Side-chain replacements in a nanobody designed for WDR55

The target is WD repeat-containing protein 55 (WDR55) from Arabidopsis thaliana: MEIDLGANAFGIDFHPSTNLVAAGLIDGHLHLYRYDSDSSLVRERKVRAHKESCRAVRFIDDGQRIVTASADCSILATDVETGAQVAHLENAHEDAVNTLINVTETTIASGDDKGCVKIWDTRQRSCSHEFNAHEDYISGMTFASDSMKLVVTSGDGTLSVCNLRTSKVQSQSEFSEDELLSVVIMKNGRKVICGTQNGTLLLYSWGFFKDCSDRFVDLAPNSVDALLKLDEDRLITGCDNGIISLVGILPNRIIQPIGSHDYPIEDLALSHDKKFLGSTAHDSMLKLWNLEEILEGSNVNSGNASGAAEDSDSDNDGMDLDNDPSKSSKGSKRKTKSKANTLNATNNFFADL

The starting binder is a nanobody of 123 residues: DVQLVESGGGLVQPGGSLRLSCAASGFTFSRYYVSWFRQAPGKEREFIGAISRTGGSTYYAVSEKGRFTISRDNSKNTLYLQMNSLRPEDTAVYYCAAYRRYFIGYPSEYDYWGQGTLVTVSS

Modelled complex:
């Protein structure tokens, strides 16, 4: 299902428990859309959140509020039900703020166009940490809660690890020969995967961040602007050729396509129940892909078992031979939904802030 | 200092062809998306198409499908526009532009602009 937003969206995020999706737009607006399984996608709210582009959007407080970040250097919190401004950090950064992530229930991280990362206490509305490891825009952030470490990627071609317990940049990678555009943690915290401008995925082993331990080069030579963790073995890529793919990690392989836009992918997100993948691109479109159907369809072996049934005789199409092989075991795919790691994986990286 | 310099414009008859070039200097060309825009007299600047940083993908405005081809040579820091089957309504100043990060088709998102080259399609 899809809708024209009227302008390009920088980022999207799904509500943690209901069928809402938020989009931050180039014109500074925040849009909320309600969706259902009947392919209905309807704008529920439009808020003029910022005077300049709204570059990141995240639900917090169990979906009662939305935090947005902007090219106007501000961070804003909006009440979901009323659309009213709840909090405004007018000079949150000295430069355009382009990324947001949840860290704990009461803290968020923000990154700007010049490489500054800040950690905010959402109750006190104050900056508790600042990290300046990068010399170019912050492209992605992900958080390892068990060690309280923030992994940050940048257009300077490096990855850094910021230790929130010590307030220090603990590690920084060597220059990777390319911009790092996206990042996820996988393999139960043992691997960090970065998307690059040239289409390579760089795999870093946790704790050994100087250089990557593996490279996945089978993607097209198109930038990997978005990465989403589906589970500990699979991720979803969004590339500037407009292709969205399911990719396996160790073993490294392209599993299957998921969908496409005609223009570069900008952002990806998963719905709270992992039934839908949301995508935005340089086409002003928001698309929701039914992952349960897409992944179920690929897993079905239509026809293998049907050869055992001999109803051939009675259907008069050469009758004495039974037809065979449509073999899809489709009904079983409700389990794909339960297998989709509903626990903890509902989120966006804003979970529980 | 950053420069984008278009060349190859001129007078051409309807149905003819032209190849425009844009020479870039003063920045790392291969890290940028590059695009062609045009502006006819009295009209707003119009997106023609763009090409990805590596040249792996091209993106065209719907109206230009099939007549125009965008290419780049990162070793020469040059963007090209091949225009075929030209019509009088293609008469405009043609601009190349570069942006690093944000949205194709939005002139306000482009970091660098050329001065333009005039194309006139007339008998």
């Amino acid at each position: 299902m899809e809708i024209d937003l009227g302008a390009n969206a920088f980022g999207i995020d799904f509500h943690p428990s209901t069928n809402l999706v938020a989009a931050g737009l180039i014109d500074g607006h925040l849009h909320l859309y309600r969706y259902d399984s009947d392919s209905s996608l309807v704008r529920e709210r439009k808020v003029r959140a910022h005077k300049e582009s709204c570059r990141a959007v995240r639900f917090i407080d169990d979906g009662q509020r939305i935090v947005t970040a902007s090219a106007d250097c501000s961070i804003l919190a909006t009440d979901v039900e009323t659309g009213a401004q709840v909090a405004h950090l007018e000079n949150a950064h000295e430069d355009a703020v382009n990324t947001l992530i949840n860290v704990t229930e009461t803290t968020i991280a923000s990154g700007d166009d010049k490489g500054c990362v800040k950690i905010w206490d959402t109750r006190q509305r104050s900056c508790s940490h600042e990290f300046n490891a990068h010399e170019d825009y912050i492209s992605g952030m992900t958080f390892a809660s068990d060690s309280m470490k923030l992994v940050v990627t940048s257009g300077d071609g490096t990855l850094s690890v910021c230790n929130l317990r010590t307030s220090k940049v603990q590690s920084q990678s060597e220059f990777s020969e390319d911009e790092l555009l996206s990042v996820v943690i996988m393999k139960n915290g043992r691997k960090v995967i970065c998307g690059t401008q040239n289409g390579t995925l760089l795999l870093y082993s946790w704790g050994f961040f100087k250089d990557c331990s593996d490279r996945f080069v089978d993607l097209a030579p198109n930038s990997v602007d978005a990465l989403l963790k589906l589970d500990e073995d699979r991720l979803i890529t969004g590339c500037d050729n407009g292709i969205i793919s399911l990719v396996g990690i160790l073993p490294n392989r392209i599993i299957q396509p998921i969908g496409s836009h005609d223009y570069p992918i900008e952002d990806l997100a998963l719905s709270h129940d992992k039934k839908f993948l949301g995508s935005t691109a340089h086409d002003s479109m928001l698309k929701l892909w039914n992952l349960e159907e897409i992944l179920e369809g690929s897993n079905v072996n239509s026809g293998n078992a049907s050869g055992a049934a001999e109803d051939s005789d009675s259907d008069n199409d050469g009758m004495d031979l039974d037809n065979d092989p449509s073999k899809s075991s489709k009904g079983s795919k409700r389990k794909t939904k339960s297998k989709a790691n509903t626990l903890n994986a509902t989120n966006n990286f804003f979970a529980d802030l | 200092d950053v420069q984008l310099v278009e060349s190859g414009g001129g007078l051409v008859q309807p149905g003819g062809s032209l190849r425009l070039s844009c020479a870039a200097s003063g920045f790392t060309f291969s890290r940028y998306y590059v695009s062609w825009f045009r502006q006819a007299p009295g009209k707003e600047r119009e997106f023609i198409g763009a090409i990805s940083r590596t040249g792996g993908s091209t993106y065209y405005a719907v109206s230009e499908k099939g007549r125009f081809t965008i290419s780049r040579d990162n070793s020469k820091n040059t963007l090209y526009l091949q225009m075929n089957s030209l019509r009088p309504e293609d008469t405009a100043v043609y601009y190349c532009a570069a942006y690093r990060r944000y949205f194709i088709g939005y002139p306000s998102e482009y970091d660098y602009w050329g001065q333009g080259t005039l194309v006139t399609v007339s008998s």

The site spans strands and loops of the target. It offers acidic side chains (Asp113, Asp136, Glu179, Asp240), a basic Arg55, polar Gln197 and Asn222, and packing surfaces at Phe10, Ile26, Tyr263, Pro264 and His282. Numbering runs sequentially along each chain and follows no antibody scheme. All structures and outcomes here are computed, and none comes from an assay.

Each trial alters the best design so far, called the parent sequence. Suppose someone swaps in R31K+Y33W+Y99Q+I104F+E109Y. Is that an upgrade for binding? Yes, a predicted upgrade, and it becomes the parent sequence. In CDR1, Trp33 gives up tyrosine's hydrogen bond to target Asp240 but lies against both Asp240 and Pro264. In CDR3, Phe104 trades a backbone hydrogen bond to target His282 for packing against Tyr263, Pro264 and His282. Binder Tyr109 meets target Ile26 as glutamate did, while Lys31 and Gln99 make little or no contact. Broader nonpolar contact may explain the gain, but the pose moves and no single replacement can take the credit.

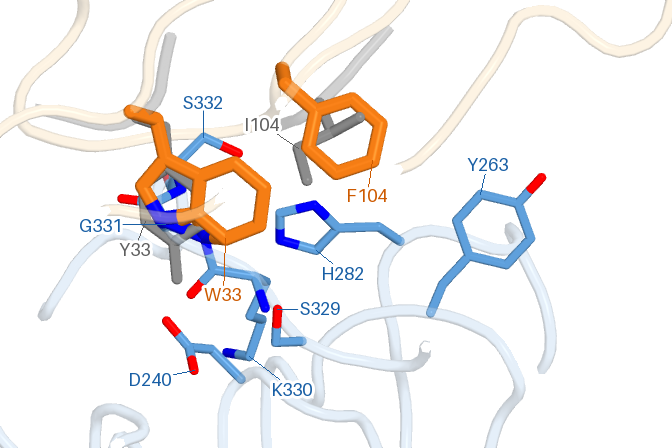
I104F and Y33W are shown with target Asp240, Tyr263 and His282, old side chains in gray, new ones in orange and target residues in blue. These views use one predicted model apiece and draw its polar contacts as dashes; the discussion ignores those that don't recur across predictions.

A useful variant must at least equal the parent sequence. Does V62D clear that bar? No, it is predicted to fall far short and is dropped. Neither valine nor aspartate at this framework position holds a contact with the target. The binder shifts, its Arg100 and Arg101 leaving target Tyr137 and its Tyr102 leaving target Phe10, but nothing at position 62 explains why.

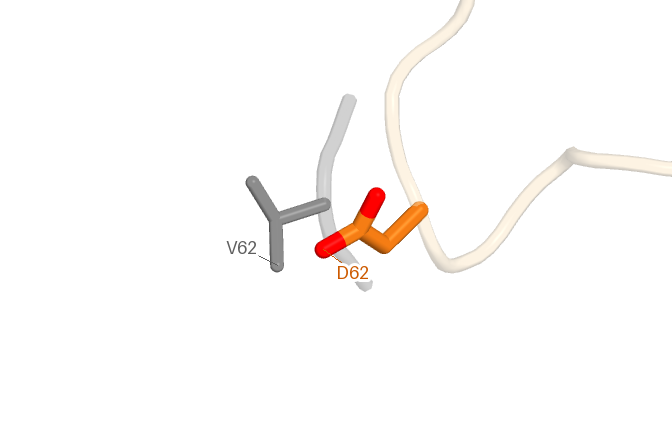
V62D is shown with no target residue close enough to draw.

Is the F103E variant a stronger or a weaker candidate for binding? Much weaker, the prediction suggests, so Phe103 stays. This CDR3 ring nestles among target Asn8, Phe10, Ile26, Glu266 and His282. Glutamate keeps only Phe10 and adds a salt bridge to target Arg55, while binder Arg101 loses its bridge to target Asp113. A new charge pair probably cannot make up for a ring that fills this partly nonpolar spot.

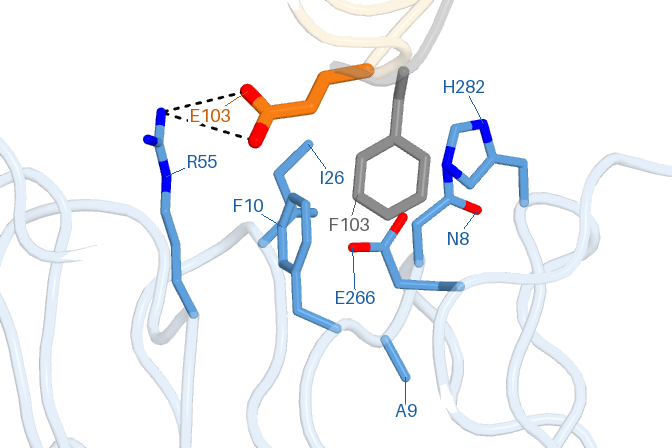
F103E is shown among target Asn8, Phe10, Ile26, Arg55, Glu266 and His282.

Is the S30N+V62D+F104V variant a weaker or stronger partner for the target? Weaker, as modelled, and it is set aside. Binder Asn30 gains a backbone hydrogen bond to target Gln197, but the small Val104 touches target Ile26 in place of Tyr263, Pro264 and His282. Binder Tyr102 also loses its hydrogen bonds to target Arg55 and Asp113. Valine may be too short, though Asp62, still without a partner, already hurts this parent sequence by itself.

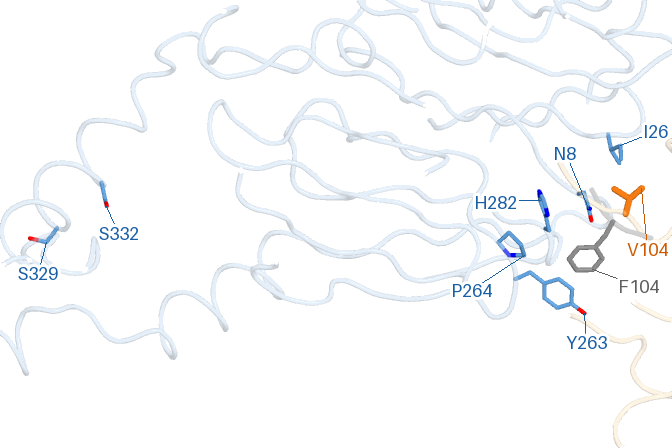
F104V is shown with target Ile26, Tyr263, Pro264 and His282.

Suppose the replacements are F104I+S108D. Does binding improve? Yes, it is predicted to, and this becomes the parent sequence. Ile104 keeps the packing against target Tyr263, Pro264 and His282 and recovers the backbone hydrogen bond to His282. Asp108, also in CDR3, has no lasting contact. The contacts point toward isoleucine, although this trial alone cannot separate the pair. A replacement that arrives in a successful group, as Phe104 does, need not be the best choice for its position.

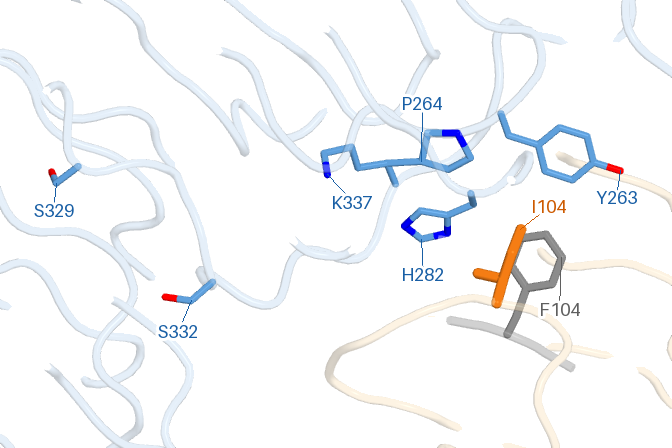
F104I is shown beside target Tyr263, Pro264 and His282.

Is the Y109F variant at least as good as the parent sequence? Yes, it is computed to match it, and with no gain Tyr109 stays. Either ring at this CDR3 position rests on target Ile26, so the hydroxyl seems dispensable. Phenylalanine also reaches target Phe10, while binder Ile104 stops packing against target His282.

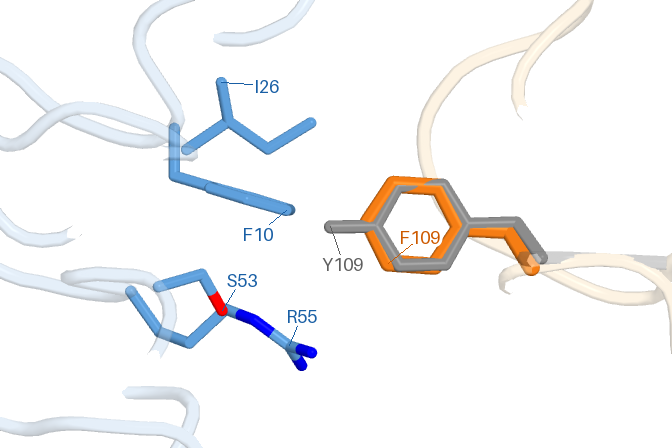
Y109F is shown with target Phe10, Ile26, Ser53 and Arg55.

Does V62D make the present parent sequence a stronger or a weaker candidate? Neither; it is predicted to be equivalent and is not kept. The pose moves, but binder position 62 still has no stable partner. The earlier large penalty apparently depends on the surrounding sequence or the modelled pose.

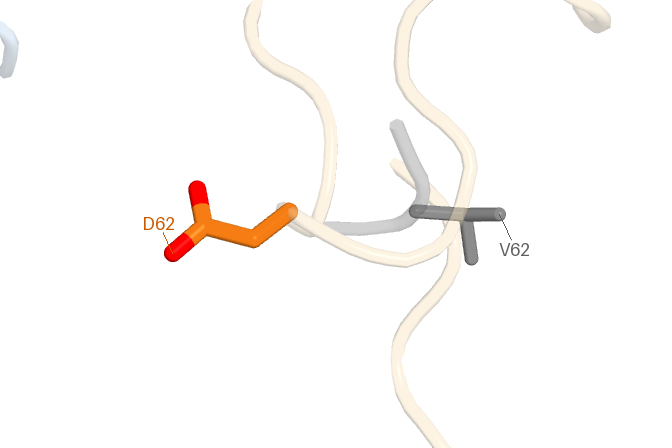
V62D is shown with the old binder laid onto the new pose and no target residue near enough to draw.

Is the V62D+D108S variant a weaker or stronger partner? Apparently neither, by the prediction, so the parent sequence stands. Neither position engages the target. Binder Arg100 and Ile104 lose packing against target Tyr137 and His282 respectively, at no evident cost. Set beside V62D alone, this suggests that Asp108 adds little.

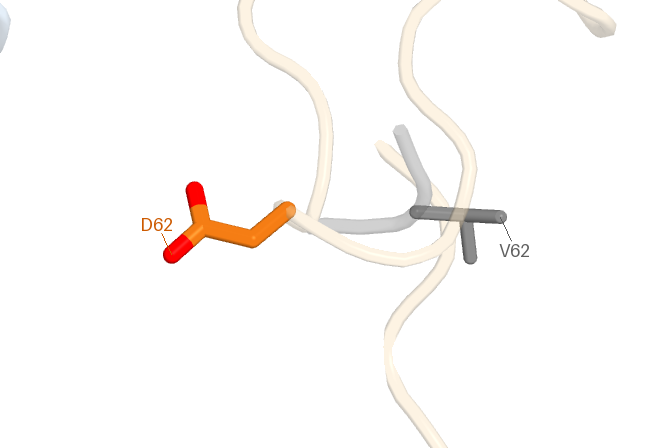
V62D is shown with the old binder overlaid on the new pose and no target residue within drawing range.

Suppose someone swaps in K65E+D108S. Is that an upgrade? No, the prediction is more of a wash, and the pair is not carried forward. Reversing the charge at framework position 65 and removing it at 108 probably matter little because neither holds on to the target.

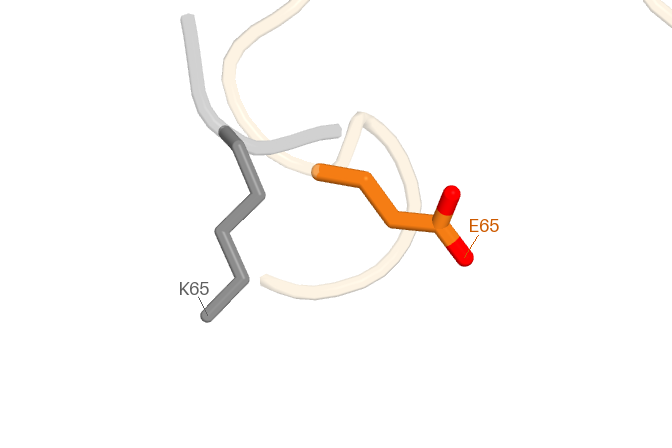
K65E is shown with the old binder laid onto the new pose and no target residue close enough to include.

The bar is again the parent sequence. Does V62D+Y109F clear it? Yes, it draws level in the prediction, which leaves the parent sequence in place. Binder Phe109 keeps the contact with target Ile26, Asp62 remains unengaged, and Ile104 loses its packing on target His282. This agrees with the two replacements tried separately on this parent sequence.

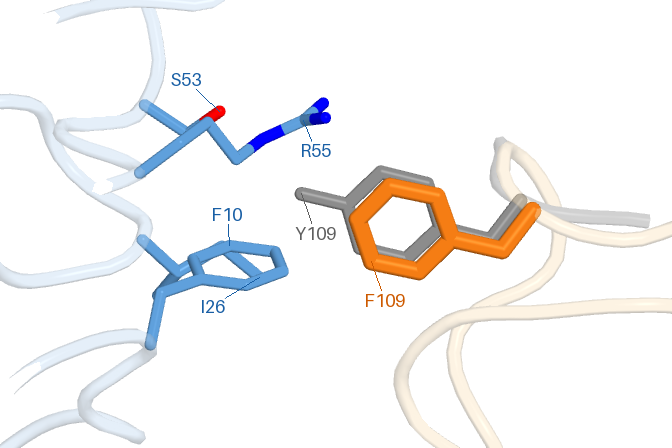
Y109F is shown near target Phe10, Ile26, Ser53 and Arg55.

Is the S30N+V62D+D108S variant a stronger or a weaker candidate? Slightly stronger, it seems from the model, and it becomes the parent sequence. In CDR1, Ser30 has no persistent contact, whereas Asn30 makes a backbone hydrogen bond to target Gln197. Since V62D+D108S alone is neutral, the small gain points to Asn30. The bond uses the backbone, so asparagine may act by settling the loop.

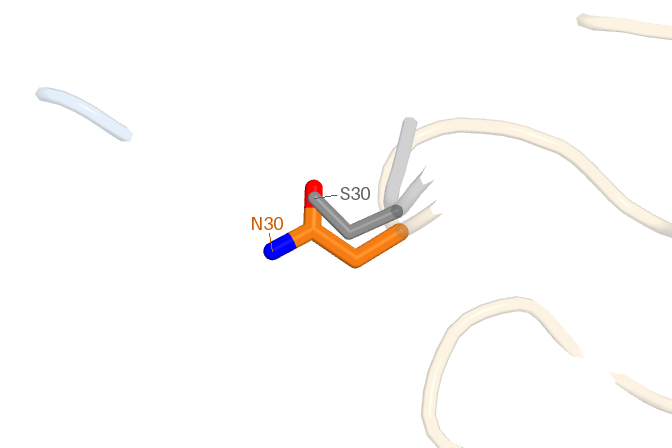
S30N is shown with no target residue close enough to draw.

Is the S52Y variant a weaker or stronger partner? Far weaker, as computed, so Ser52 stays. This CDR2 serine only grazes target Asn222 and Asp240. Tyrosine presses against both and Thr346, and hydrogen bonds to Asp240 and the backbone of target Ser223. But the binder moves: its Trp33 leaves target Asp240 and Pro264 for Ala345 and Thr346, and its Thr54 loses the bond to target Pro221. The bulky ring likely wins its contacts by displacing its neighbors.

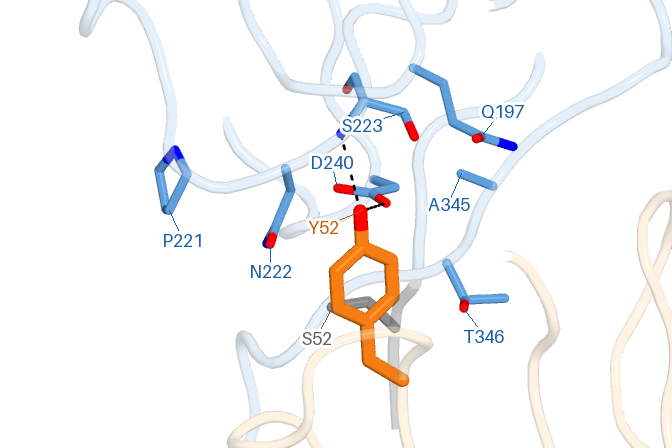
S52Y is shown with target Pro221, Asn222, Ser223, Asp240 and Thr346.

Suppose the replacement is G56D. Is that an upgrade for binding? No, it is predicted to be a wash, and Gly56 stays. Glycine in CDR2 just brushes target Pro221 and Asn222. Aspartate packs against these and Ala340, and forms a backbone-to-backbone hydrogen bond with target Leu343. There seems to be room for a side chain, but the added contacts bring no evident benefit.

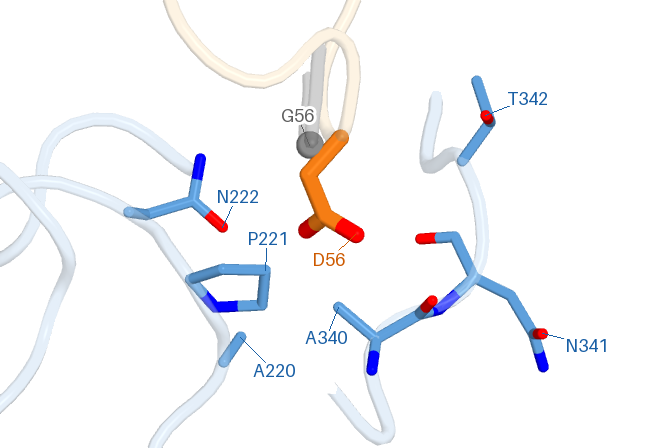
G56D is shown with target Pro221, Asn222 and Ala340.

Does N30S+I104L at least equal the parent sequence? No, it is predicted to fall short and is dropped. Binder Ser30 loses the backbone bond to target Gln197. Leu104 keeps its backbone bond to target His282 but packs against Pro264 in place of Tyr263 and His282. Because Asn30 brings only a slight gain, leucine's different branching probably shares the blame.

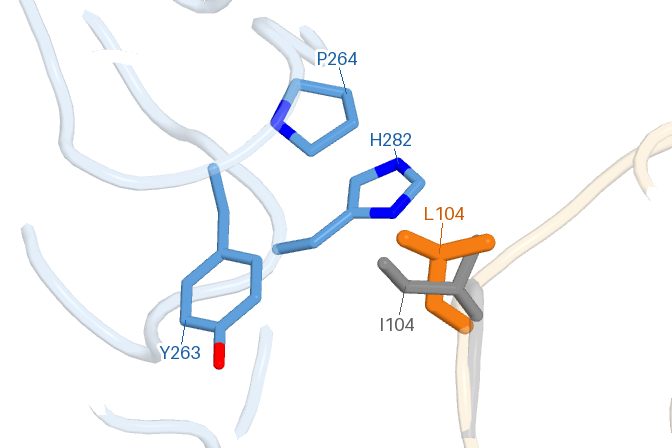
I104L is shown beside target Tyr263, Pro264 and His282.

The best design overall carries S30N+R31K+Y33W+V62D+Y99Q+E109Y. It is predicted to be far better than the start, with a confidently modelled interface: DVQLVESGGGLVQPGGSLRLSCAASGFTFNKYWVSWFRQAPGKEREFIGAISRTGGSTYYADSEKGRFTISRDNSKNTLYLQMNSLRPEDTAVYYCAAQRRYFIGYPSYYDYWGQGTLVTVSS

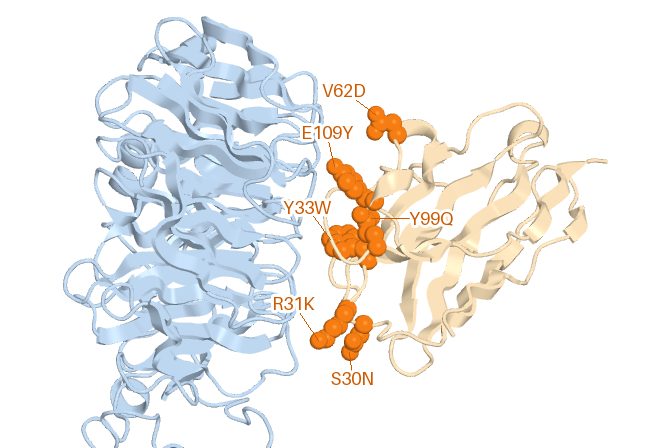
The whole final complex is shown with the target pale blue, the binder pale orange and side chains that differ from the start as orange spheres.

The predictions favor a binder whose CDR3 carries much of the interface. They favor an aromatic Phe103 against target Phe10, Ile26 and His282, isoleucine at 104 against Tyr263 and His282, and either tyrosine or phenylalanine at 109 over Ile26. Binder Arg100 pairs with target Asp136 and Glu179, Arg101 with Asp113, and Tyr102 hydrogen bonds to Arg55 and Asp113, though no trial varies these three.

In the other loops, the favored design places binder Asn30 by target Gln197 and Trp33 on Asp240 and Pro264, and keeps position 52 small, with Thr54, Ser57 and Tyr59 supplying hydrogen bonds. The predictions argue against glutamate at 103, a bulky ring at 52 and, less certainly, valine or leucine at 104. Charge changes at binder positions 62, 65 and 108 offer no clear predicted gain, and Asp62 can be costly in some sequence contexts.